# Notebook: a nanobody against a transglutaminase-like domain

Target, a transglutaminase-like domain-containing protein from Bacillota (possibly one domain of it): MVNQIREYAVIFRKAIQSMPMSEFPKSLYFDRFPRGCCGDTSKLFSKFLSSKGIKAYYVWGIRDDEYSHAWLEHDDIIIDLTADQFEEVHEEVIVTKYRDWHSQFEIQNKVALDFEEFNEYNAKRLGAIYKNILNKINEECMKN

Starting binder, a nanobody (VHH): EVQLVESGGGLVQAGGSLRLSCVASGITFNSVFLAWYRQPPGNERDWVATIMGTIPNYADSVKGRFTVSRDNAKNTLYLQMNSLEPEDTATYYCWDELNDIWGQGTLVTVSS

This is the structural model for those sequences.
Amino acid sequence: MVNQIREYAVIFRKAIQSMPMSEFPKSLYFDRFPRGCCGDTSKLFSKFLSSKGIKAYYVWGIRDDEYSHAWLEHDDIIIDLTADQFEEVHEEVIVTKYRDWHSQFEIQNKVALDFEEFNEYNAKRLGAIYKNILNKINEECMKN
Amino acid sequence: EVQLVESGGGLVQAGGSLRLSCVASGITFNSVFLAWYRQPPGNERDWVATIMGTIPNYADSVKGRFTVSRDNAKNTLYLQMNSLEPEDTATYYCWDELNDIWGQGTLVTVSS
């Protein structure tokens, strides 16, 4: 399970990093990815995992310096595609059962997420971004 | 207009095998995001297997018994189902996530 999720996460993150800003409609922060993108990226990847039968919880918390962060958890697996927005983290993708670095955050909320049911604004905005990410992954796979 | 058409369902005894097919009509599959779902009678639609390009993933309940594959030359997605159990009884649907297209379904009934 961990290796499957990590493989998906690597593919998903590479797609985001290779996409022009025009493919992130109504988003203010994706030109600085991963900075400021932890919430949106987690929501988008949660949908990707859901289509693979993997249900994940959206988790966010606050650190002692008041900086917030969001990621996903599936059972005891931590899934984080944006932790390298923090200078001490060098991995682009963290998929692990070890709650080491993430233990510094005081969890504020943990919810089963479906952004299409959240509200009309986010459903349209994130849905469009998600479709563009799928198209990008599809194009890369079809080159082979 | 693209349509997905499943076939290969039917009545089979427990321990038996079936091979389901899903064919895209009208155009070639242009999606690497293909999946099988099933809906048991009176229940929600459950994920069975996904194939992303050449990368398969399976529900725990079917691992080692079911195999998803695709043949791009035949424009067809397959589900090989072995060691069938009565709880595998369901209508099976193929899904193209990229285009958000579902097939009409094929019924599989596994008798004890």

Both chains are numbered sequentially, so binder positions do not follow an antibody numbering scheme. The outcomes below, like the structures, come from computation and not from any measurement of binding.

## The site and the starting pose

The nanobody sat across several helices of the target. One, near the start of the chain, offered Gln4 and Tyr8. Another offered Phe48, Ser51 and Lys52, with Gly53 in the loop after it. A long stretch near the end ran from Tyr130 to Met142 and included Leu134, Ile137 and Asn138. The surface was therefore mixed: greasy patches beside polar groups and a positive charge.

Each binder loop had its own share. In CDR1, the backbones of Asn30 and Val32 hydrogen-bonded to the target's Asn138, and Phe33 lay against Phe48, Leu134, Ile137 and Asn138. In CDR2, Met52 covered the target's Tyr8, Phe48 and Lys52, while Thr50 and Asn57 made hydrogen bonds. In CDR3, Glu97 formed a salt bridge with the target's Lys52 and hydrogen bonds to Ser51 and Tyr130, and Leu98 packed nearby against Leu134, Asn135 and Asn138. Framework Trp47 rested on Lys52 and Gly53.

## The far end of CDR2, the CDR1 core and the CDR3 acid

The first round put isoleucine in place of Pro56, in CDR2. The predicted effect was positive, and the mutation was carried forward. Pro56 had made no lasting contact with the target, and Ile56 only grazed Gln4. More changed around it: Met52 now reached the target's Ile11, Ile55 settled on Tyr8, and Asn57 hydrogen-bonded to Tyr8. The gain may therefore have come mostly through these neighbors.

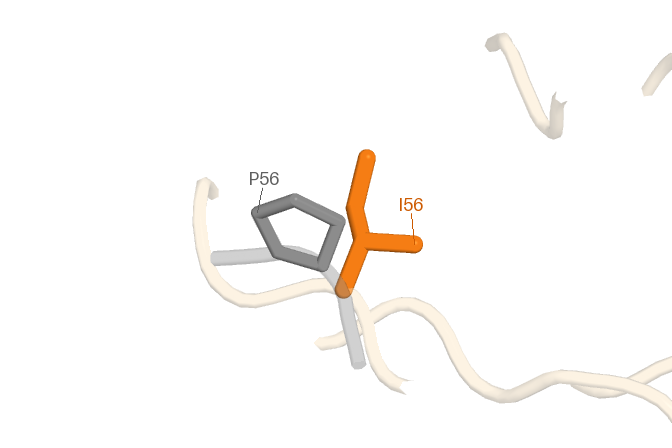
Isoleucine (orange) in place of Pro56 (gray), with no target residue (blue elsewhere in these close-ups) near enough to be drawn. These views use one predicted model apiece and draw its polar contacts as dashes; the text follows the consensus of the predictions, so the two can differ.

The next round paired tyrosine in place of Phe33 with phenylalanine in place of Trp95. The pair was predicted to bind much more weakly than the best design so far, so it was dropped. Phe33 had been packed among Phe48, Leu134, Ile137 and Asn138 of the target, and Trp95 against Ser51. Neither replacement could be placed reliably. Tyrosine brings a polar hydroxyl to a mostly greasy contact, and phenylalanine is smaller than tryptophan; either might have hurt, and this round could not separate them.

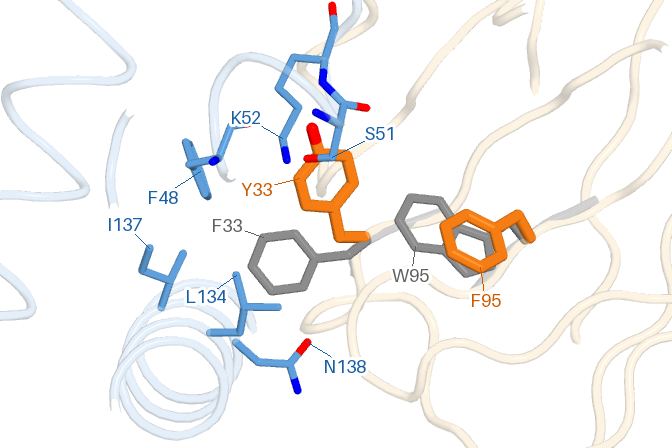
Tyrosine in place of Phe33 and phenylalanine in place of Trp95, laid onto the earlier design's pose, near the target's Phe48, Ser51, Lys52, Leu134, Ile137 and Asn138.

Another pair followed: glycine in place of Ser31 in CDR1, and aspartate in place of Glu97 in CDR3. It was predicted to be strongly deleterious, and the best design so far was kept. Ser31 had only brushed the target's Asn138, whereas Glu97 held Lys52 by charge, hydrogen-bonded to Ser51 and Tyr130, and packed on Leu134. The model gave no dependable position for either new residue. Aspartate keeps the negative charge but is shorter, so it may not have reached all of those partners, though the glycine could have contributed.

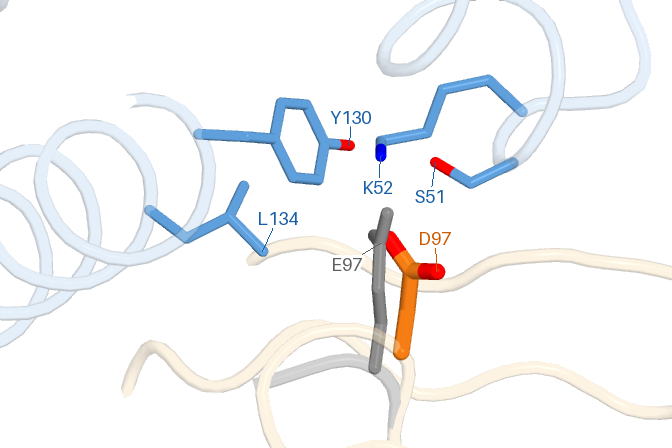
Aspartate in place of Glu97, laid onto the earlier design's pose, near the target's Ser51, Lys52, Tyr130 and Leu134.

The fourth round joined lysine in place of Ile55 to phenylalanine in place of Glu97. A large predicted loss followed, and neither mutation was kept. Ile55 had been lying on the target's Gln4, Glu7 and Tyr8, while Glu97 had the same polar partners as before. Again the new contacts could not be trusted. Phenylalanine cannot form a salt bridge with the target's Lys52, which probably mattered, but the share due to Lys55 stayed unknown.

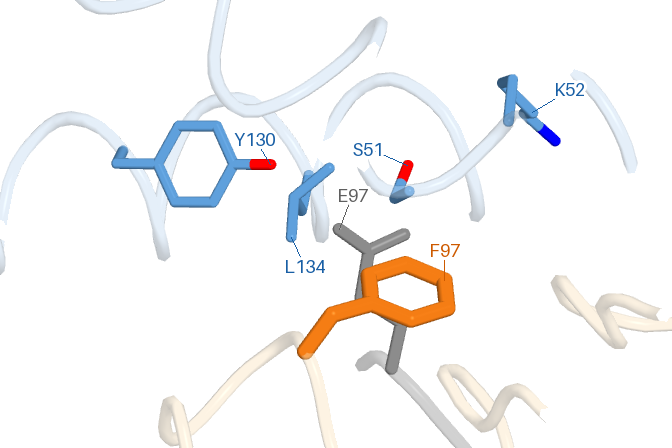
Phenylalanine in place of Glu97, near the target's Ser51, Lys52, Tyr130 and Leu134.

## The CDR2 turn and two positions off the interface

Isoleucine in place of Gly53, in CDR2, came next. This design was predicted to bind better and became the best design so far. Gly53 had offered no side chain to the target; Ile53 packed on Cys141, and Asn30 moved onto Met142. There were costs as well, since Met52 left the target's Lys52 and Asn57 lost its hydrogen bond to that lysine's backbone. The new nonpolar contact with Cys141 likely outweighed them.

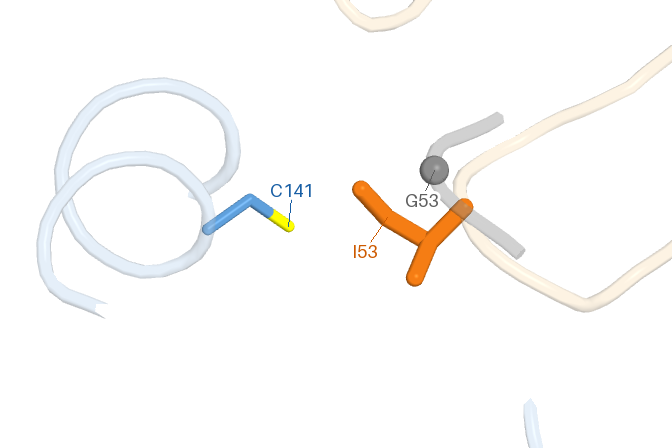
Isoleucine in place of Gly53, near the target's Cys141.

The following round placed glycine in place of Phe29, in CDR1. It was predicted to be neutral, and the best design so far stood. Neither residue touched the target steadily, which fits the flat result. The only contact lost was the packing of Asn30 on the target's Met142.

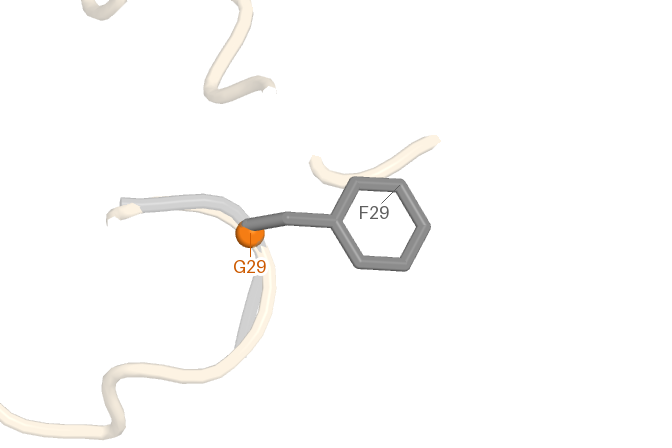
Glycine in place of Phe29, with no target residue near enough to be drawn.

Glutamate in place of Asp100, in CDR3, was tried on the same parent. Here too the prediction showed essentially no change, and the mutation was not carried forward. Both acids stayed clear of the target, and both are negatively charged, so little difference would be expected. Asn30 once more lost its packing on Met142.

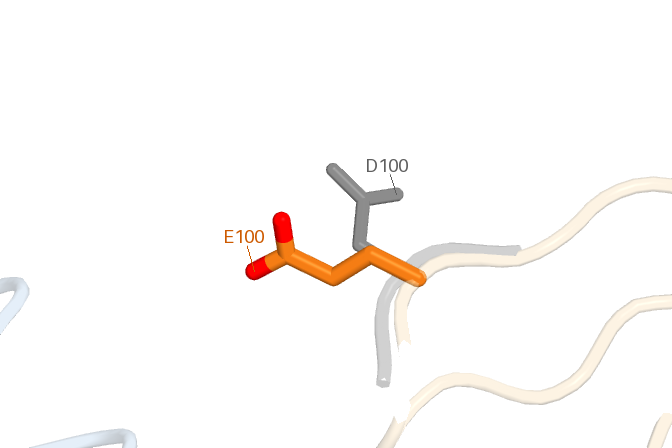
Glutamate in place of Asp100, with no target residue near enough to be drawn.

## CDR3 against the last helix

Phenylalanine in place of Leu98 was the next mutation. It was predicted to bind far more weakly, and Leu98 was retained. The leucine had been tucked against the target's Leu134, Asn135 and Asn138, but the phenylalanine had no clear resting place in the model. Both side chains are greasy, so size is the likelier problem: the larger aromatic ring may not fit where leucine did.

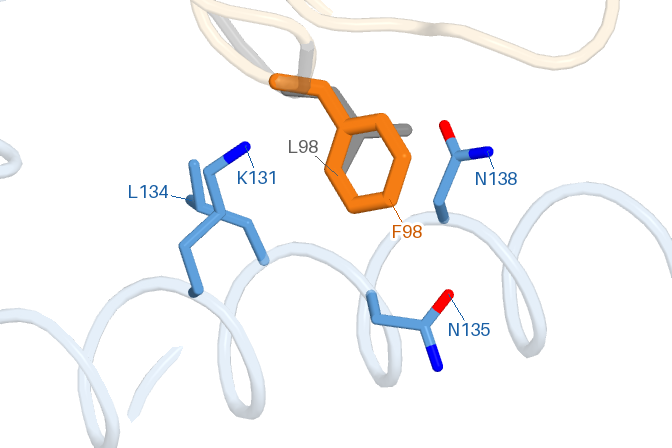
Phenylalanine in place of Leu98, near the target's Lys131, Leu134, Asn135 and Asn138.

Methionine in place of Glu97 then tested that position alone. The predicted effect was strongly negative, and the glutamate stayed. Before the change, Glu97 bridged to the target's Lys52, hydrogen-bonded to Ser51 and Tyr130, and packed on Tyr130 and Leu134. Methionine's contacts could not be assigned with confidence. It is uncharged, so it could not replace the salt bridge, and that probably explains much of the loss.

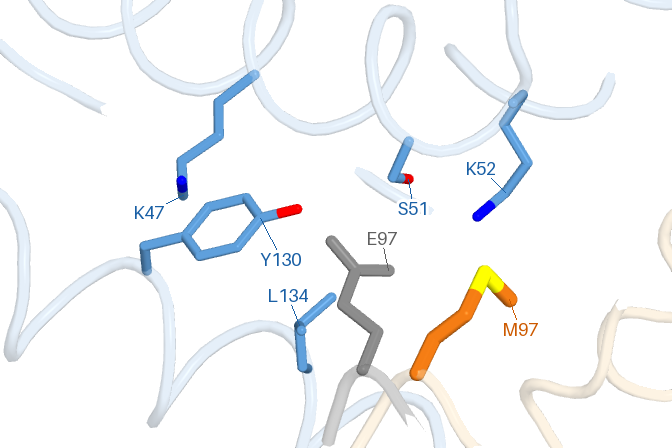
Methionine in place of Glu97, near the target's Lys47, Ser51, Lys52, Tyr130 and Leu134.

## CDR1 and CDR2 against the first and last helices

The next round combined leucine in place of Asn30 with isoleucine in place of Met52. A large predicted loss ruled the pair out. Asn30 had hydrogen-bonded through its backbone to the target's Asn138 and packed on Met142; Leu30 lost that bond and only skimmed Met142. Met52 had covered Tyr8, Ile11 and Phe48, while Ile52 kept Tyr8, gained Lys52 and gave up the other two. Isoleucine's shorter side chain may explain its reduced reach, but the two mutations cannot be judged apart.

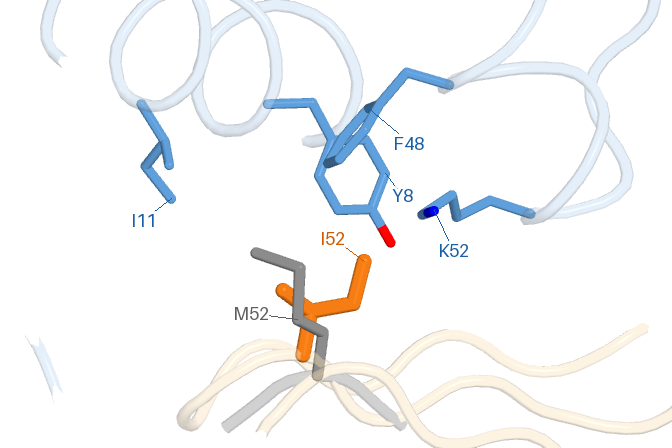
Isoleucine in place of Met52, near the target's Tyr8, Ile11, Phe48 and Lys52.

Tryptophan in place of Asn57 followed. It was predicted to be markedly deleterious, so Asn57 remained. The new side chain made more contact than the old one, spreading over the target's Met1, Gln4, Tyr8 and Ile54. Yet the hydrogen bond from Asn57 to Tyr8 was gone, as were Thr50's bond to the backbone of Ser51 and Glu97's packing on Tyr130. The added bulk perhaps cost more in polar contacts than it returned.

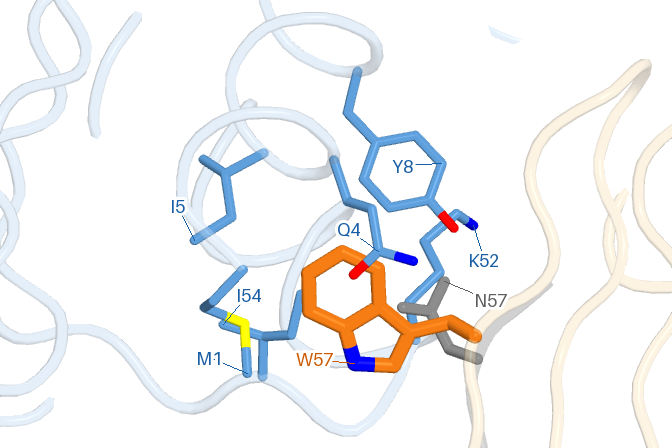
Tryptophan in place of Asn57, near the target's Met1, Gln4, Ile5, Tyr8, Lys52 and Ile54.

Threonine in place of Ile55 came next, and it was predicted to bind much worse; the isoleucine was kept. Ile55 had packed firmly on the target's Gln4, Glu7 and Tyr8, and threonine met the same three only lightly. Met52 gained contact with Lys52, but Ile56 lost its backbone hydrogen bond to Gln4. Threonine is smaller and more polar, which plausibly weakened this patch.

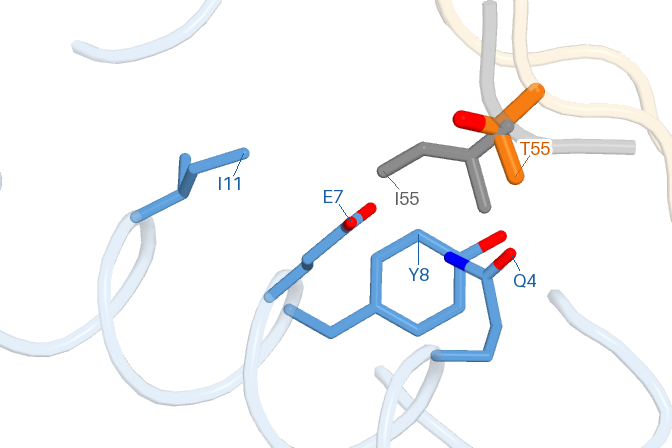
Threonine in place of Ile55, near the target's Gln4, Glu7, Tyr8 and Ile11.

## Positions 29 and 100 together, and Ile55 again

Two mutations already seen singly were now combined: glycine in place of Phe29 and glutamate in place of Asp100. Together they were predicted to be beneficial, and both entered the best design so far. Neither position touched the target before or after. Asn57 gained packing on the target's Tyr8, while Asn30 lost its packing on Met142. These small shifts do not really explain the gain, nor why it appeared only with the pair.

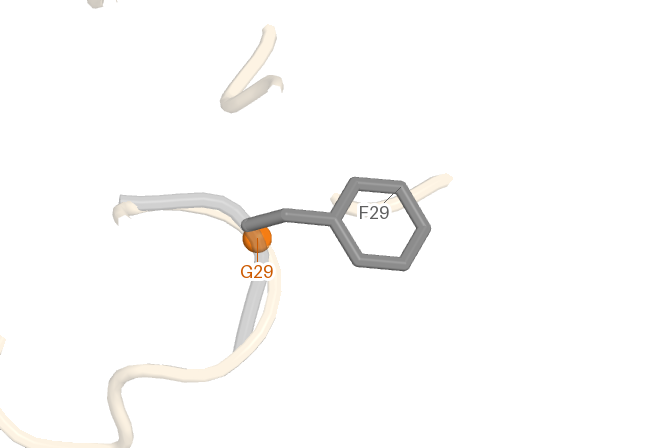
Glycine in place of Phe29, from the round that also changed Asp100, with no target residue near enough to be drawn.

Arginine in place of Ile55 was tried on this new parent. The outcome was a large predicted loss, and the mutation was set aside. Arginine did form a salt bridge with the target's Glu7 and stayed on Tyr8, but the packing on Gln4 disappeared. Nearby, Met52 came off Ile11, Ile56 lost its backbone hydrogen bond to Gln4, and Asn57 no longer packed on Tyr8. One new charge pair apparently did not make up for the lost nonpolar side chain.

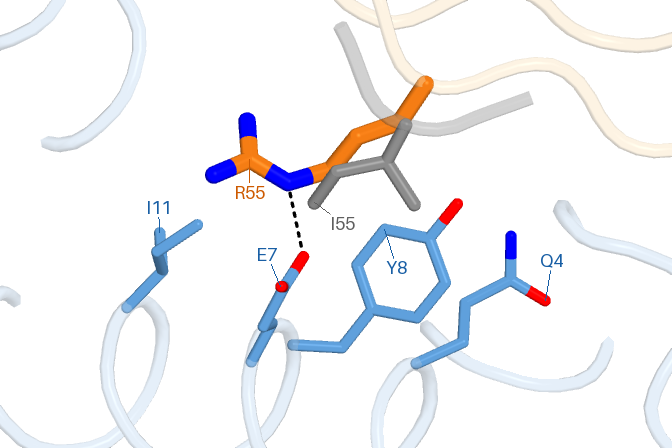
Arginine in place of Ile55, near the target's Gln4, Glu7, Tyr8 and Ile11.

## The Phe33 pocket and the Ile55 patch

The next pair was leucine in place of Ser31 and valine in place of Phe33. It was predicted to bind far worse, leaving the best design so far unchanged. Phe33 still lay among the target's Phe48, Leu134, Ile137 and Asn138, and Ser31 barely met Asn138. Neither new residue had a dependable placement. Valine is much smaller and has no aromatic ring, so it probably filled the pocket poorly, although Leu31 may share the blame.

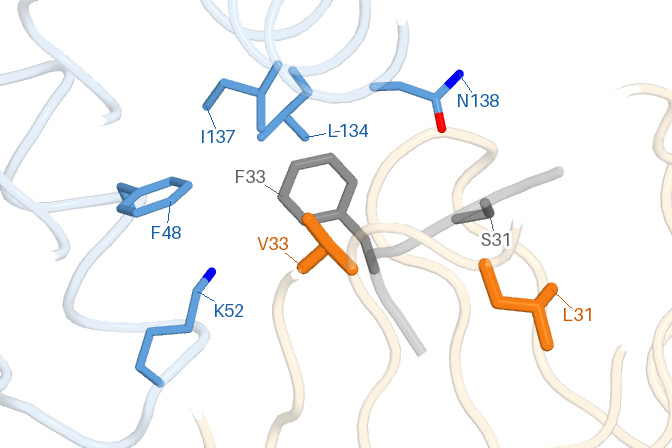
Valine in place of Phe33 and leucine in place of Ser31, near the target's Phe48, Lys52, Leu134, Ile137 and Asn138.

Tyrosine in place of Phe33 was then tested by itself. The predicted effect was again strongly negative, and Phe33 was kept. Tyrosine hydrogen-bonded to the backbone of the target's Leu134 and still packed on Leu134, Ile137 and Asn138, but it lost Phe48. Met52 gained Lys52, while Thr50 lost its packing there and Glu97 came off Tyr130. The added polar hydroxyl probably suited this greasy pocket badly, despite its new bond. This mutation alone was enough for a large loss, so the earlier pairing with Phe95 still says nothing certain about Trp95.

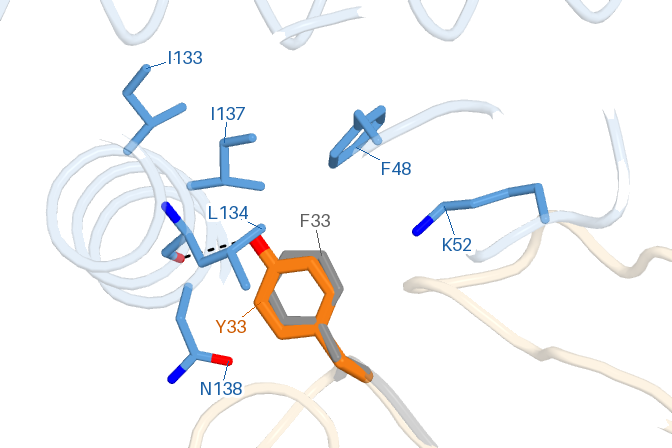
Tyrosine in place of Phe33, near the target's Phe48, Lys52, Ile133, Leu134, Ile137 and Asn138.

Leucine in place of Ile55 followed, and it was predicted to be neutral; the isoleucine stayed. Leu55 packed on the target's Glu7 and Tyr8 but not on Gln4, and Asn57 lost its packing on Tyr8. Leucine is as nonpolar as isoleucine and the same size, which may be why these losses cost so little.

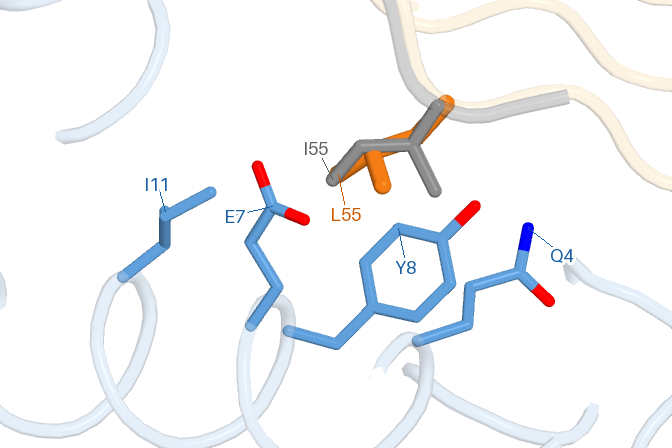
Leucine in place of Ile55, near the target's Gln4, Glu7, Tyr8 and Ile11.

## The whole interface

The overall best design carried four changes from the start: Gly29, Ile53, Ile56 and Glu100. It was predicted to bind far better than the starting nanobody.

Final binder: EVQLVESGGGLVQAGGSLRLSCVASGITGNSVFLAWYRQPPGNERDWVATIMITIINYADSVKGRFTVSRDNAKNTLYLQMNSLEPEDTATYYCWDELNEIWGQGTLVTVSS

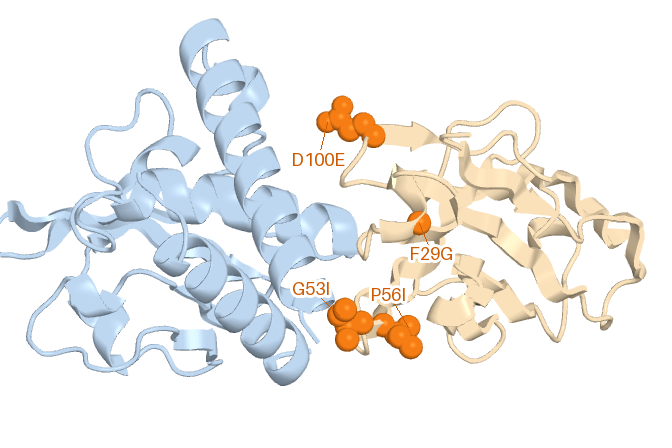
The whole final complex, with the target pale blue, the binder pale orange, and the side chains that differ from the start as orange spheres.

## What this target wants from a binder

The predictions favor a nonpolar, aromatic Phe33 in the pocket formed by the target's Phe48, Leu134, Ile137 and Asn138. Tyrosine alone was costly there, and valine fared badly in a pair. Beside it, position 98 favors leucine over the larger phenylalanine.

Position 97 calls for a negative charge with glutamate's length, facing the target's Lys52, Ser51 and Tyr130. Methionine alone brought a large predicted loss; aspartate and phenylalanine did too, but only alongside other mutations.

Over the target's Gln4, Glu7 and Tyr8, position 55 favors a branched nonpolar side chain, isoleucine or leucine. Threonine and arginine were each poor choices, and lysine was part of a poor pair. Asn57 is better left small and polar than replaced with tryptophan. Isoleucine helped at 53, against Cys141, and at 56, where its own contact was slight.

Some advice must stay tentative. Asn30 and Met52 look worth keeping, but they were changed only together. Ser31 and Trp95 were never tested alone. Positions 29 and 100 lie off the interface, and their joint benefit remains unexplained. Overall, the predictions favor preserving the greasy pocket and the acid facing Lys52, and adding nonpolar side chains where CDR2 has room.